# Fitting a nanobody to a helical site on a DUF4136 protein

How does a binder grip a surface where small alanines lie among long, charged side chains? The DUF4136 domain-containing protein from Thalassospira poses this problem, with helices that mix methyl groups, acids and arginines beside largely hydrophobic loops.

The target sequence: MKMVKIMMAGAMAMLLAACSTGPRVYTDADPAADFSRYRTFAFYESAGKSDEKYATLHGQRIEDAVSAALEARGYRVDINTPDILINYHLKTEEKTRTSPPVYYGGYYGYRSGMYVGWPGYVEPGYVDNYTEGTISVDMVDRRTDQMIWEGTAVGRIDSEFRNNPDQGVRKAVGAIFGKYPYVAGSSVPVIPAAQ

The starting nanobody: EVQLVESGGGVVQPGGSLRLSCVASRILDDDYDVAWYRQTPGNQRDWLATIFADGDTAYADSVKGRFTVSRDNAKNTVYLQMNSLRPEDTALYYCRDAFDDYWGQGTLVTVSS

A model of the two together, with the target as the first chain:
């Protein structure tokens, strides 16, 4: 029963992913890390400062979203002696996508004793310039200075994001932490890691 | 933001059960995670359980197997079912949206004979 449900859920998820345009998420974890040791977190004082402009505009949104994701998993903020130090990075890159021309055939008709043609037309191809955004969240064991987990979301920055950046950041960070399988004080994964 | 109001607290005997409710001020949608906490005097609030927007749940080890969180979006309500209650479960219980920075008044649960 359990294995059949897992296989059916996995197949359904793959079918839905084929129809989805959500962000691409990548994660990596230190297999030697003991996640049962971690209950508290704080951000590096320098977090998000690798790109000063974007760090200023979205840094607080990213910190709020990461804090909410960790607090929903039972972690607490401790700015003095955290178990985990969090860093994050935001990068944007301009990308170009091209679409080929689409040809619509004309047709030729007869009306009132006369042939009348509607010429075919070409829907012109176009160039689609877009911005790709990357959010990375790094978790570091404060005592050992070893990275224990990293999650990255890559996706398109579109008009919906620009009109509501709080929700856009929440969704991106939420997608990252959807692949984080631990809760505070436990080394046993709580939810299946979707890979 | 969603404001959440706790209710359903009361006095129960050890081994008893109680269901707490967390009613949202606006329609809950698939974007909100709701977490339950409790607090005893002189201590920090302890996280107990979360129900995520996608329906997954997570539990603290201290309550796993005894407490169950569930959500009814049609009623804008999240529930905490508490079974096999112990005197150490006596506390003020809160629910909170993960993005909310303030706490309600909570609902008091007392487990005593």
């Amino acid at each position: 029963m359990k294995m059949v449900k897992i296989m059916m859920a996995g197949a359904m998820a793959m079918l839905l992913a084929a129809c989805s345009t959500g962000p691409r998420v990548y994660t990596d974890a230190d297999p030697a890390a003991d996640f049962s040791r971690y209950r508290t977190f704080a951000f590096y004082e320098s977090a998000g400062k690798s790109d000063e402009k974007y760090a200023t505009l979205h840094g607080q949104r990213i910190e709020d979203a990461v804090s909410a994701a960790l607090e929903a998993r039972g972690y607490r903020v401790d700015i003095n002696t955290p178990d985990i130090l969090i860093n994050y990075h935001l990068k944007t890159e301009e990308k170009t996508r091209t679409s080929p021309p689409v040809y619509y055939g004309g047709y030729y008709g007869y009306r009132s004793g006369m042939y009348v043609g509607w010429p075919g037309y070409v829907e012109p191809g176009y160039v689609d310039n877009y911005t790709e955004g990357t959010i990375s969240v790094d978790m570091v064991d404060r005592r050992t200075d070893q990275m224990i987990w990293e999650g990255t979301a890559v996706g398109r920055i579109d008009s919906e994001f620009r009109n509501n950046p709080d929700q856009g950041v929440r969704k991106a960070v939420g997608a990252i932490f959807g692949k984080y399988p631990y809760v505070a004080g436990s080394s046993v994964p709580v939810i299946p890691a979707a890979q | 933001e969603v404001q959440l109001v706790e209710s359903g607290g009361g006095v129960v005997q050890p081994g008893g059960s109680l269901r707490l409710s967390c009613v949202a001020s606006r329609i809950l949608d698939d974007d909100y995670d709701v977490a339950w906490y409790r607090q005893t005097p002189g201590n920090q609030r302890d996280w107990l359980a979360t129900i995520f927007a996608d329906g997954d749940t997570a539990y603290a080890d201290s309550v796993k197997g005894r407490f169950t969180v569930s959500r009814d979006n049609a009623k804008n309500t999240v529930y905490l079912q508490m079974n096999s209650l112990r005197p150490e479960d006596t506390a003020l219980y809160y629910c909170r949206d993960a993005f909310d920075d303030y706490w309600g008044q909570g609902t008091l649960v007392t487990v005593s004979s």

Nothing here is measured in a lab: both the structures and the verdict on each swap are computed. Numbering is sequential along each chain and follows no antibody scheme. Each trial alters the best design so far, called the reference.

## CDR1 and CDR2

Trial 1. The binder's Asp31 hydrogen-bonds to target Gln167. Would tyrosine in place of Asp31 count as an affinity-maturing change?

Result: Yes, predicted affinity rises, and the swap joins the reference. Tyrosine still bonds to Gln167 and also lies against it and target Lys171, so the added surface probably helps.

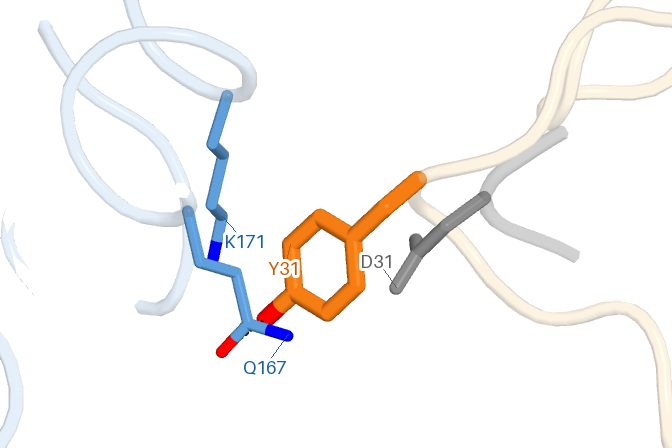
Tyrosine (orange) in place of Asp31 (gray), with target Gln167 and Lys171 (blue). The close-ups each come from a single predicted structure, whose polar contacts are dashed; the text follows the consensus of the predictions, so the two can differ.

Trial 2. The binder's Phe52 rests on target Ala72 and Arg73. Would serine in place of Phe52 hurt how the binder sticks?

Result: Yes, it is predicted to hurt badly. The binder can no longer be placed reliably. A small hydroxyl side chain presumably cannot replace the ring's broad nonpolar face.

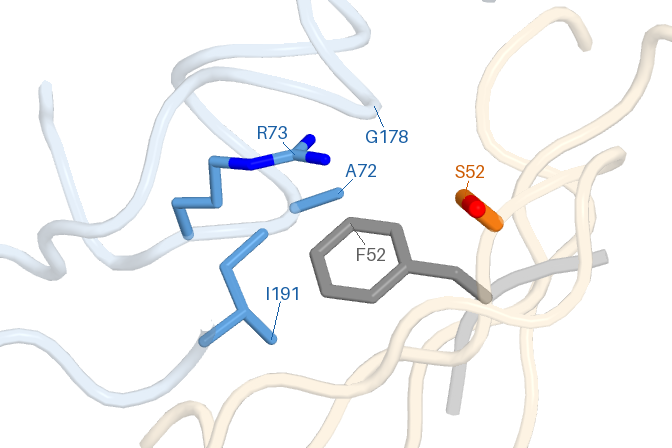
Serine in place of Phe52, with target Ala72, Arg73, Gly178 and Ile191.

Trial 3. The binder's Ala58 only grazes target Val183. True or false: glycine in place of Ala58 would impair recognition?

Result: True, modelled recognition suffers greatly, and no dependable binding arrangement emerges. So faint a contact hardly explains this; glycine may make the local backbone too flexible.

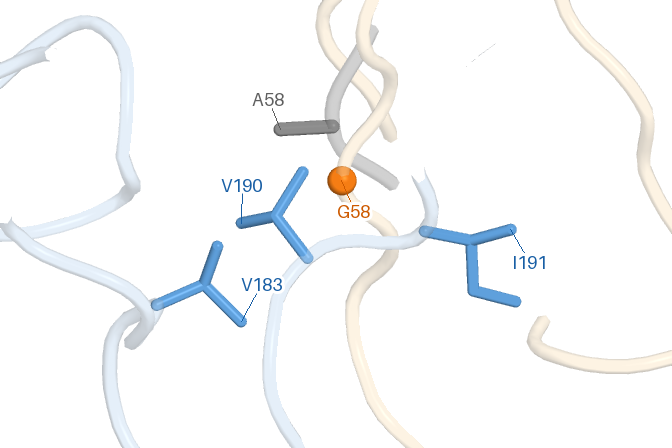
Glycine in place of Ala58, with target Val183, Val190 and Ile191.

Trial 4. At that same spot beside target Val183, does glutamate in place of Ala58 improve binding, or is it a liability?

Result: It is a severe predicted liability, again leaving the binder's position uncertain. A long, charged group may fit poorly by this hydrophobic loop. Together, the two swaps suggest a need for a small nonpolar side chain.

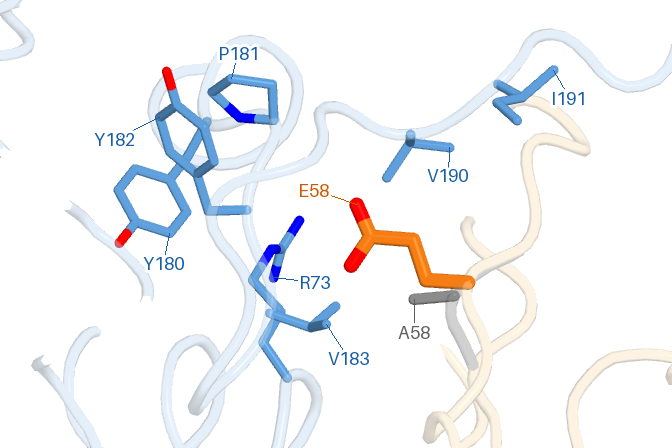
Glutamate in place of Ala58, with target residues including Arg73, Val183, Val190 and Ile191.

Trial 5. The binder's Thr50 sits against target Ala72 and hydrogen-bonds to its backbone. Would you expect phenylalanine in place of Thr50 to loosen the hold?

Result: Yes, the computed hold loosens sharply, with no convincing complex. Phenylalanine lacks the bonding hydroxyl and is probably too bulky here.

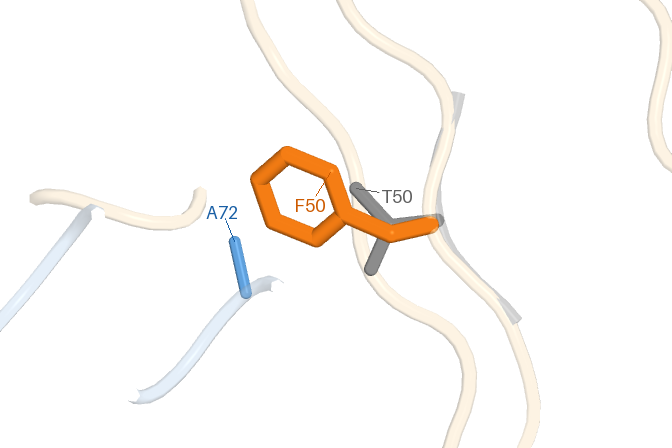
Phenylalanine in place of Thr50, laid onto the earlier design's pose beside target Ala72.

## CDR3 and the helices

Trial 6. The binder's Phe99 leans on target Ala65, Ala68 and Arg170. What is leucine in place of Phe99 likely to do to binding?

Result: Likely diminish it greatly. No trustworthy placement is found, perhaps because this reference relies on the ring to span those helical residues.

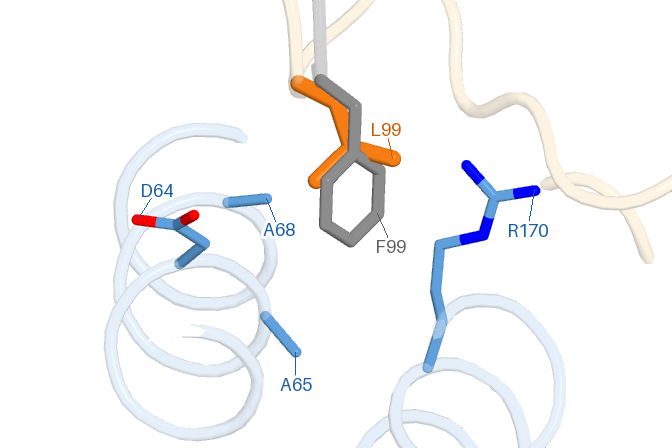
Leucine in place of Phe99, with target Asp64, Ala65, Ala68 and Arg170.

Trial 7. The binder's Asp101 has no lasting contact with the target. Would asparagine in place of Asp101 mature affinity?

Result: Yes, computed affinity improves, and Asn101 is carried forward. It has no consistent partner either, so contacts do not explain the gain. Removing a negative charge may ease the approach to the target's acids.

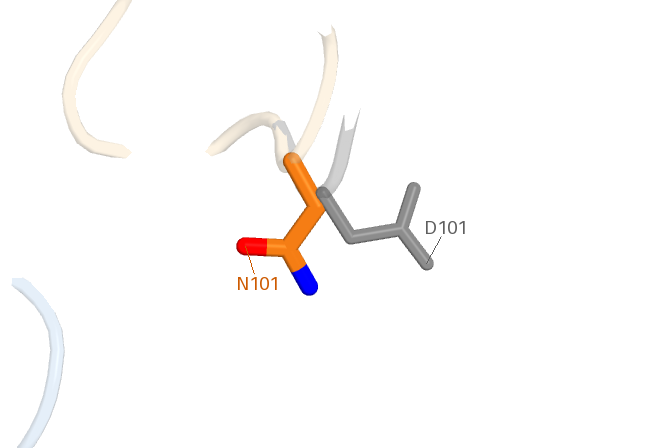
Asparagine in place of Asp101, with no target residue near enough to draw.

Trial 8. With Asn101 present, the binder's Phe99 still meets target Ala65, Ala68 and Arg170. Would leucine in place of Phe99 hurt binding in this setting?

Result: No, it is predicted to help, and Leu99 enters the reference. The binder shifts, setting leucine against target Arg170 and Gly174. Binder Ala35 now meets target Ala72, while binder Tyr37 lies against target Glu71 and hydrogen-bonds to the Ala72 backbone. Binder Thr50 and Phe52 give up their packing against Ala72.

Only residue 101 distinguishes this from trial 6. Asparagine there seems to permit an arrangement that suits leucine, so a swap's value can depend on its neighbors.

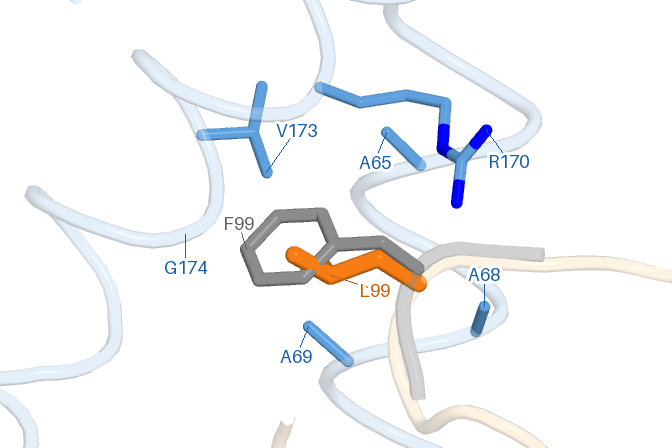
Leucine in place of Phe99, with the old binder laid onto the new pose near target Ala65, Ala68, Arg170 and Gly174.

## The target's terminal loop and helical face

Trial 9. The binder's Thr57 brushes target Val190 and Ile191. True or false: phenylalanine in place of Thr57 would impair recognition?

Result: True, predicted recognition declines. Yet phenylalanine settles against Ile191, and their backbones form a hydrogen bond. These contacts leave the loss unexplained: touching more does not guarantee a better design.

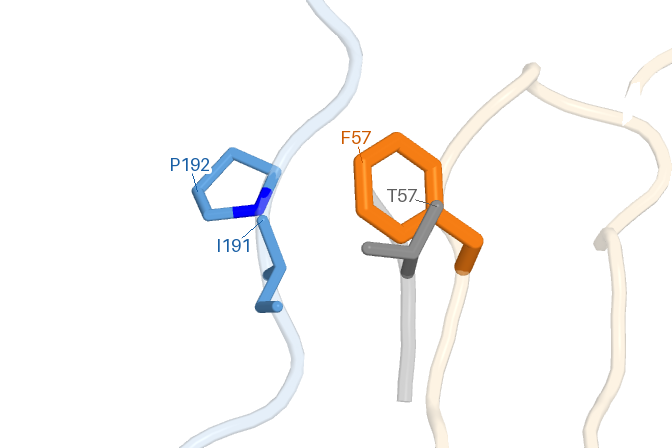
Phenylalanine in place of Thr57, with target Ile191 and Pro192.

Trial 10. The binder's Leu99 lies against target Arg170 and Gly174. Does isoleucine in place of Leu99 improve binding, or is it a liability?

Result: It is a major liability in the prediction. Isoleucine keeps Arg170 but trades Gly174 for target Ala68. The side chains are isomers, so shape is the likely cause, with isoleucine branching closer to the backbone.

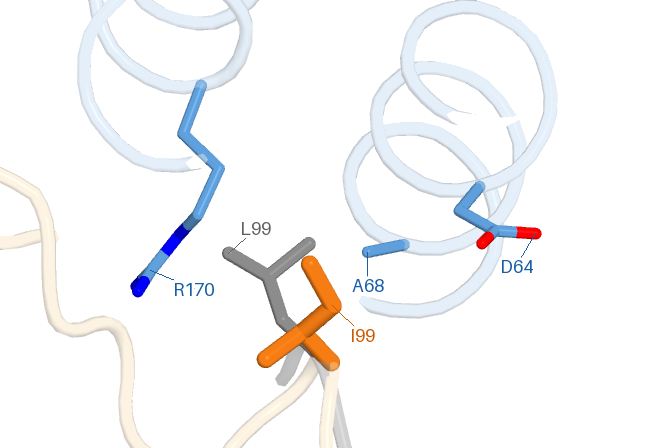
Isoleucine in place of Leu99, with the old binder laid onto the new pose near target Asp64, Ala68 and Arg170.

Trial 11. The binder's Asp56 presses against target Val190 and Pro192. Would you expect serine in place of Asp56 to loosen the hold?

Result: No, the modelled hold tightens, and the reference takes on Ser56. Serine only skims the target from Val190 through Ala193. A small neutral group probably costs less than a carboxylate beside this nonpolar stretch.

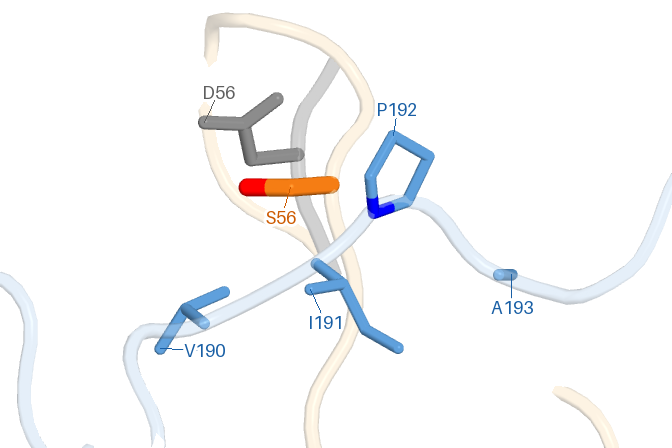
Serine in place of Asp56, with target Val190, Ile191, Pro192 and Ala193.

## Polar positions across the CDRs

Trial 12. The binder's Arg96 forms a salt bridge with target Glu71. What is histidine in place of Arg96 likely to do to binding?

Result: Likely weaken it severely. Histidine finds no stable partner, and the binder shifts. Its Ala35 and Tyr37 lose their contacts, while its Thr50 moves against target Ala72 and its Ala98 and Leu99 against target Ala68. Shorter and mostly uncharged, histidine presumably cannot supply the bridge that steadies the reference.

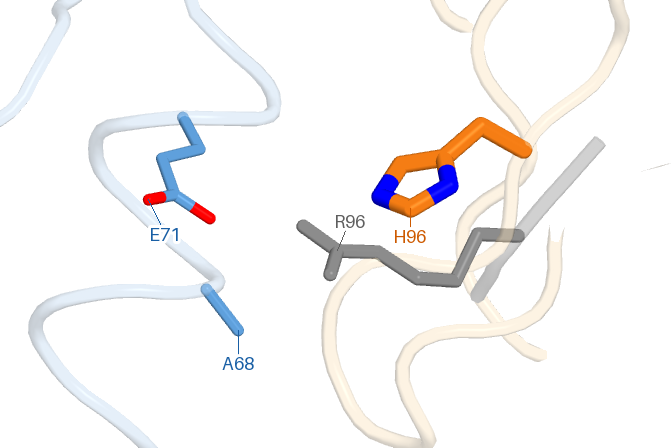
Histidine in place of Arg96, with target Ala68 and Glu71.

Trial 13. The binder's Asp54 makes no persistent target contact. Would glycine in place of Asp54 be an affinity-maturing change?

Result: No, predicted affinity stays about flat, and the reference stands. Glycine is equally unengaged, although binder Ala58 gains contact with target Val190. This side chain appears to matter little.

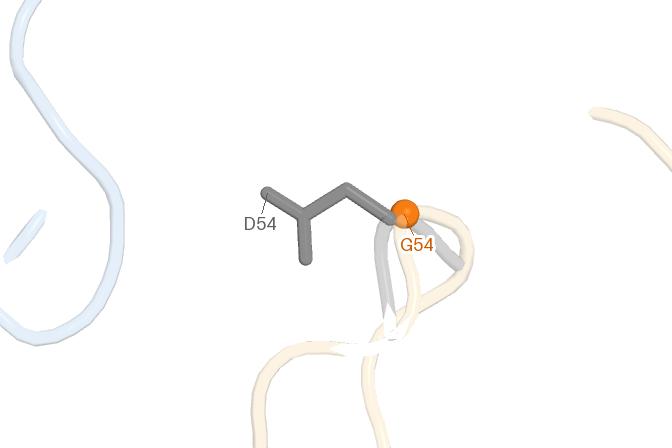
Glycine in place of Asp54, with no target residue near enough to draw.

Trial 14. The binder's Tyr32 just reaches target Arg170. Would alanine in place of Tyr32 hurt how the binder sticks?

Result: No, little effect is expected, and the swap is not kept. The glancing contact disappears, while the backbone of binder Leu99 gains a hydrogen bond to Arg170. The ring seems to contribute little here.

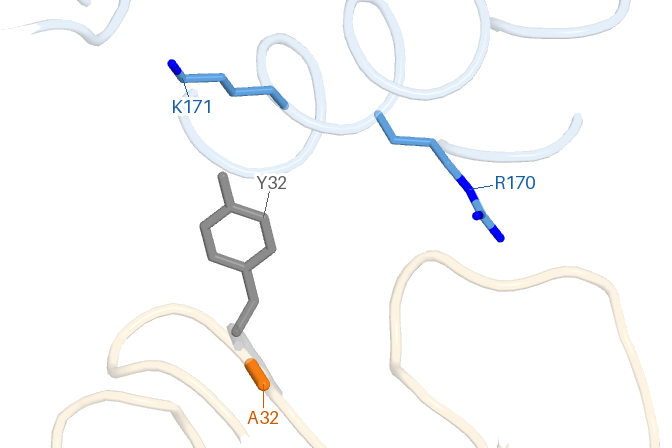
Alanine in place of Tyr32, with target Arg170 and Lys171.

Trial 15. By now the binder's Asn101 nestles against target Asp64, hydrogen-bonding to its backbone and side chain. True or false: aspartate in place of Asn101 would impair recognition?

Result: True, computed recognition falls steeply. Aspartate disengages and the binder shifts, losing its Ala35 and Tyr37 contacts. Its Thr50, Ala58 and Leu99 instead meet target Ala72, Val190 and Ala68, respectively. Aspartate lacks the amide's hydrogen-bond donor and probably repels Asp64, which also fits trial 7.

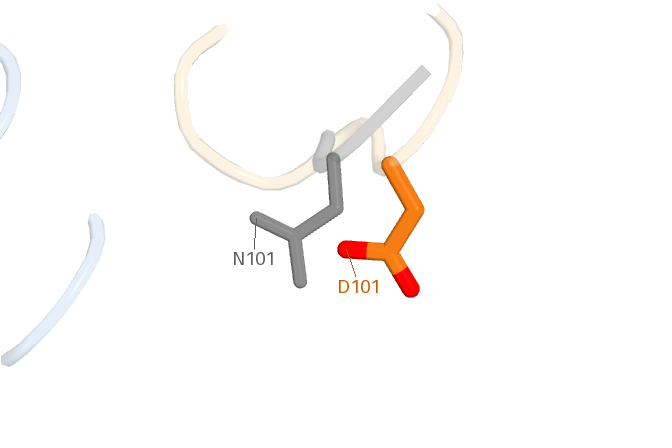
Aspartate in place of Asn101, with the old binder laid onto the new pose and no target residue near enough to draw.

Trial 16. The binder's Asp33 makes a salt bridge with target Arg73. Does tyrosine in place of Asp33 improve binding, or is it a liability?

Result: It is a large predicted liability. Tyrosine hydrogen-bonds to Arg73 and touches target Ala72, while binder Tyr37 loses its packing against target Glu71. A neutral hydrogen bond appears a poor substitute for this charge pair.

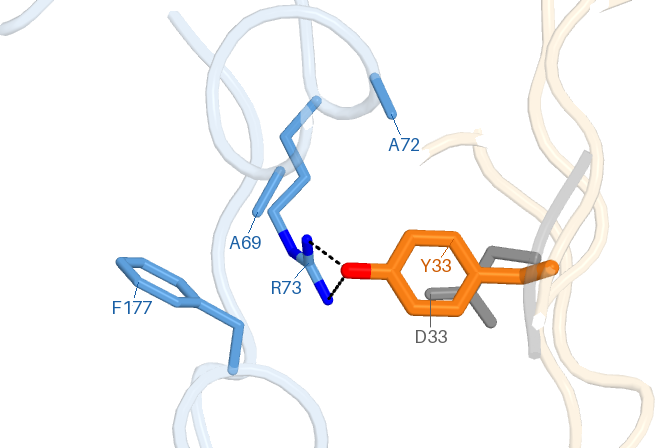
Tyrosine in place of Asp33, with target Ala69, Ala72, Arg73 and Phe177.

Trial 17. The binder's Asp100 forms a salt bridge with target Arg170. Would you expect tyrosine in place of Asp100 to loosen the hold?

Result: No, the predicted hold is about the same, and the reference keeps Asp100. Tyrosine rests on and hydrogen-bonds to target Gln167, and binder Thr50 regains packing against target Ala72. These gains may offset the losses, which include the links from binder Asp97, Ala98 and Leu99 to target Arg170, Ala69 and Gly174, respectively.

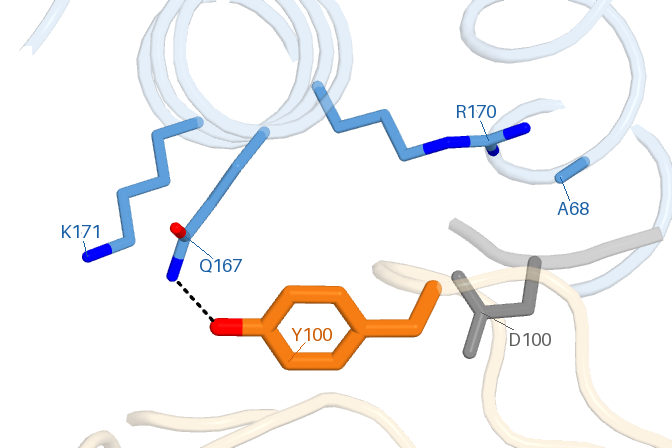
Tyrosine in place of Asp100, with target Ala68, Gln167, Arg170 and Lys171.

## The whole interface

The best design carries Tyr31, Ser56, Leu99 and Asn101. It is predicted to be far better than the start, with a confidently modelled interface.

Its sequence: EVQLVESGGGVVQPGGSLRLSCVASRILDDYYDVAWYRQTPGNQRDWLATIFADGSTAYADSVKGRFTVSRDNAKNTVYLQMNSLRPEDTALYYCRDALDNYWGQGTLVTVSS

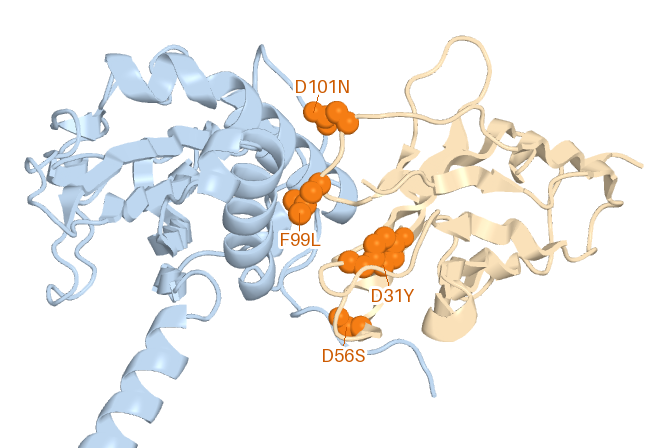
The final complex, with the target pale blue, the binder pale orange and side chains that differ from the start as orange spheres.

So what does this target want? The predictions favor matched charges, with binder Arg96 facing target Glu71 and binder Asp33 facing target Arg73. They favor a neutral amide at binder position 101 beside target Asp64 and, given that amide, leucine at 99 against target Arg170 and Gly174. Binder Ala35, Tyr37 and Trp47 gather around target Ala72, though no swap tests them.

In CDR2, the preference is for threonine at 50, an aromatic ring at 52, small neutral serine at 56 and alanine at 58. Tyrosine at binder position 31 helps when introduced, although it is not among the final contacts. Positions 32, 54 and 100 tolerate the swaps tried.

The predictions argue against an acid at binder position 56, 58 or 101, phenylalanine at 50 or 57, glycine at 58, isoleucine at 99, and giving up the ring at 52 or the salt bridges at 33 and 96.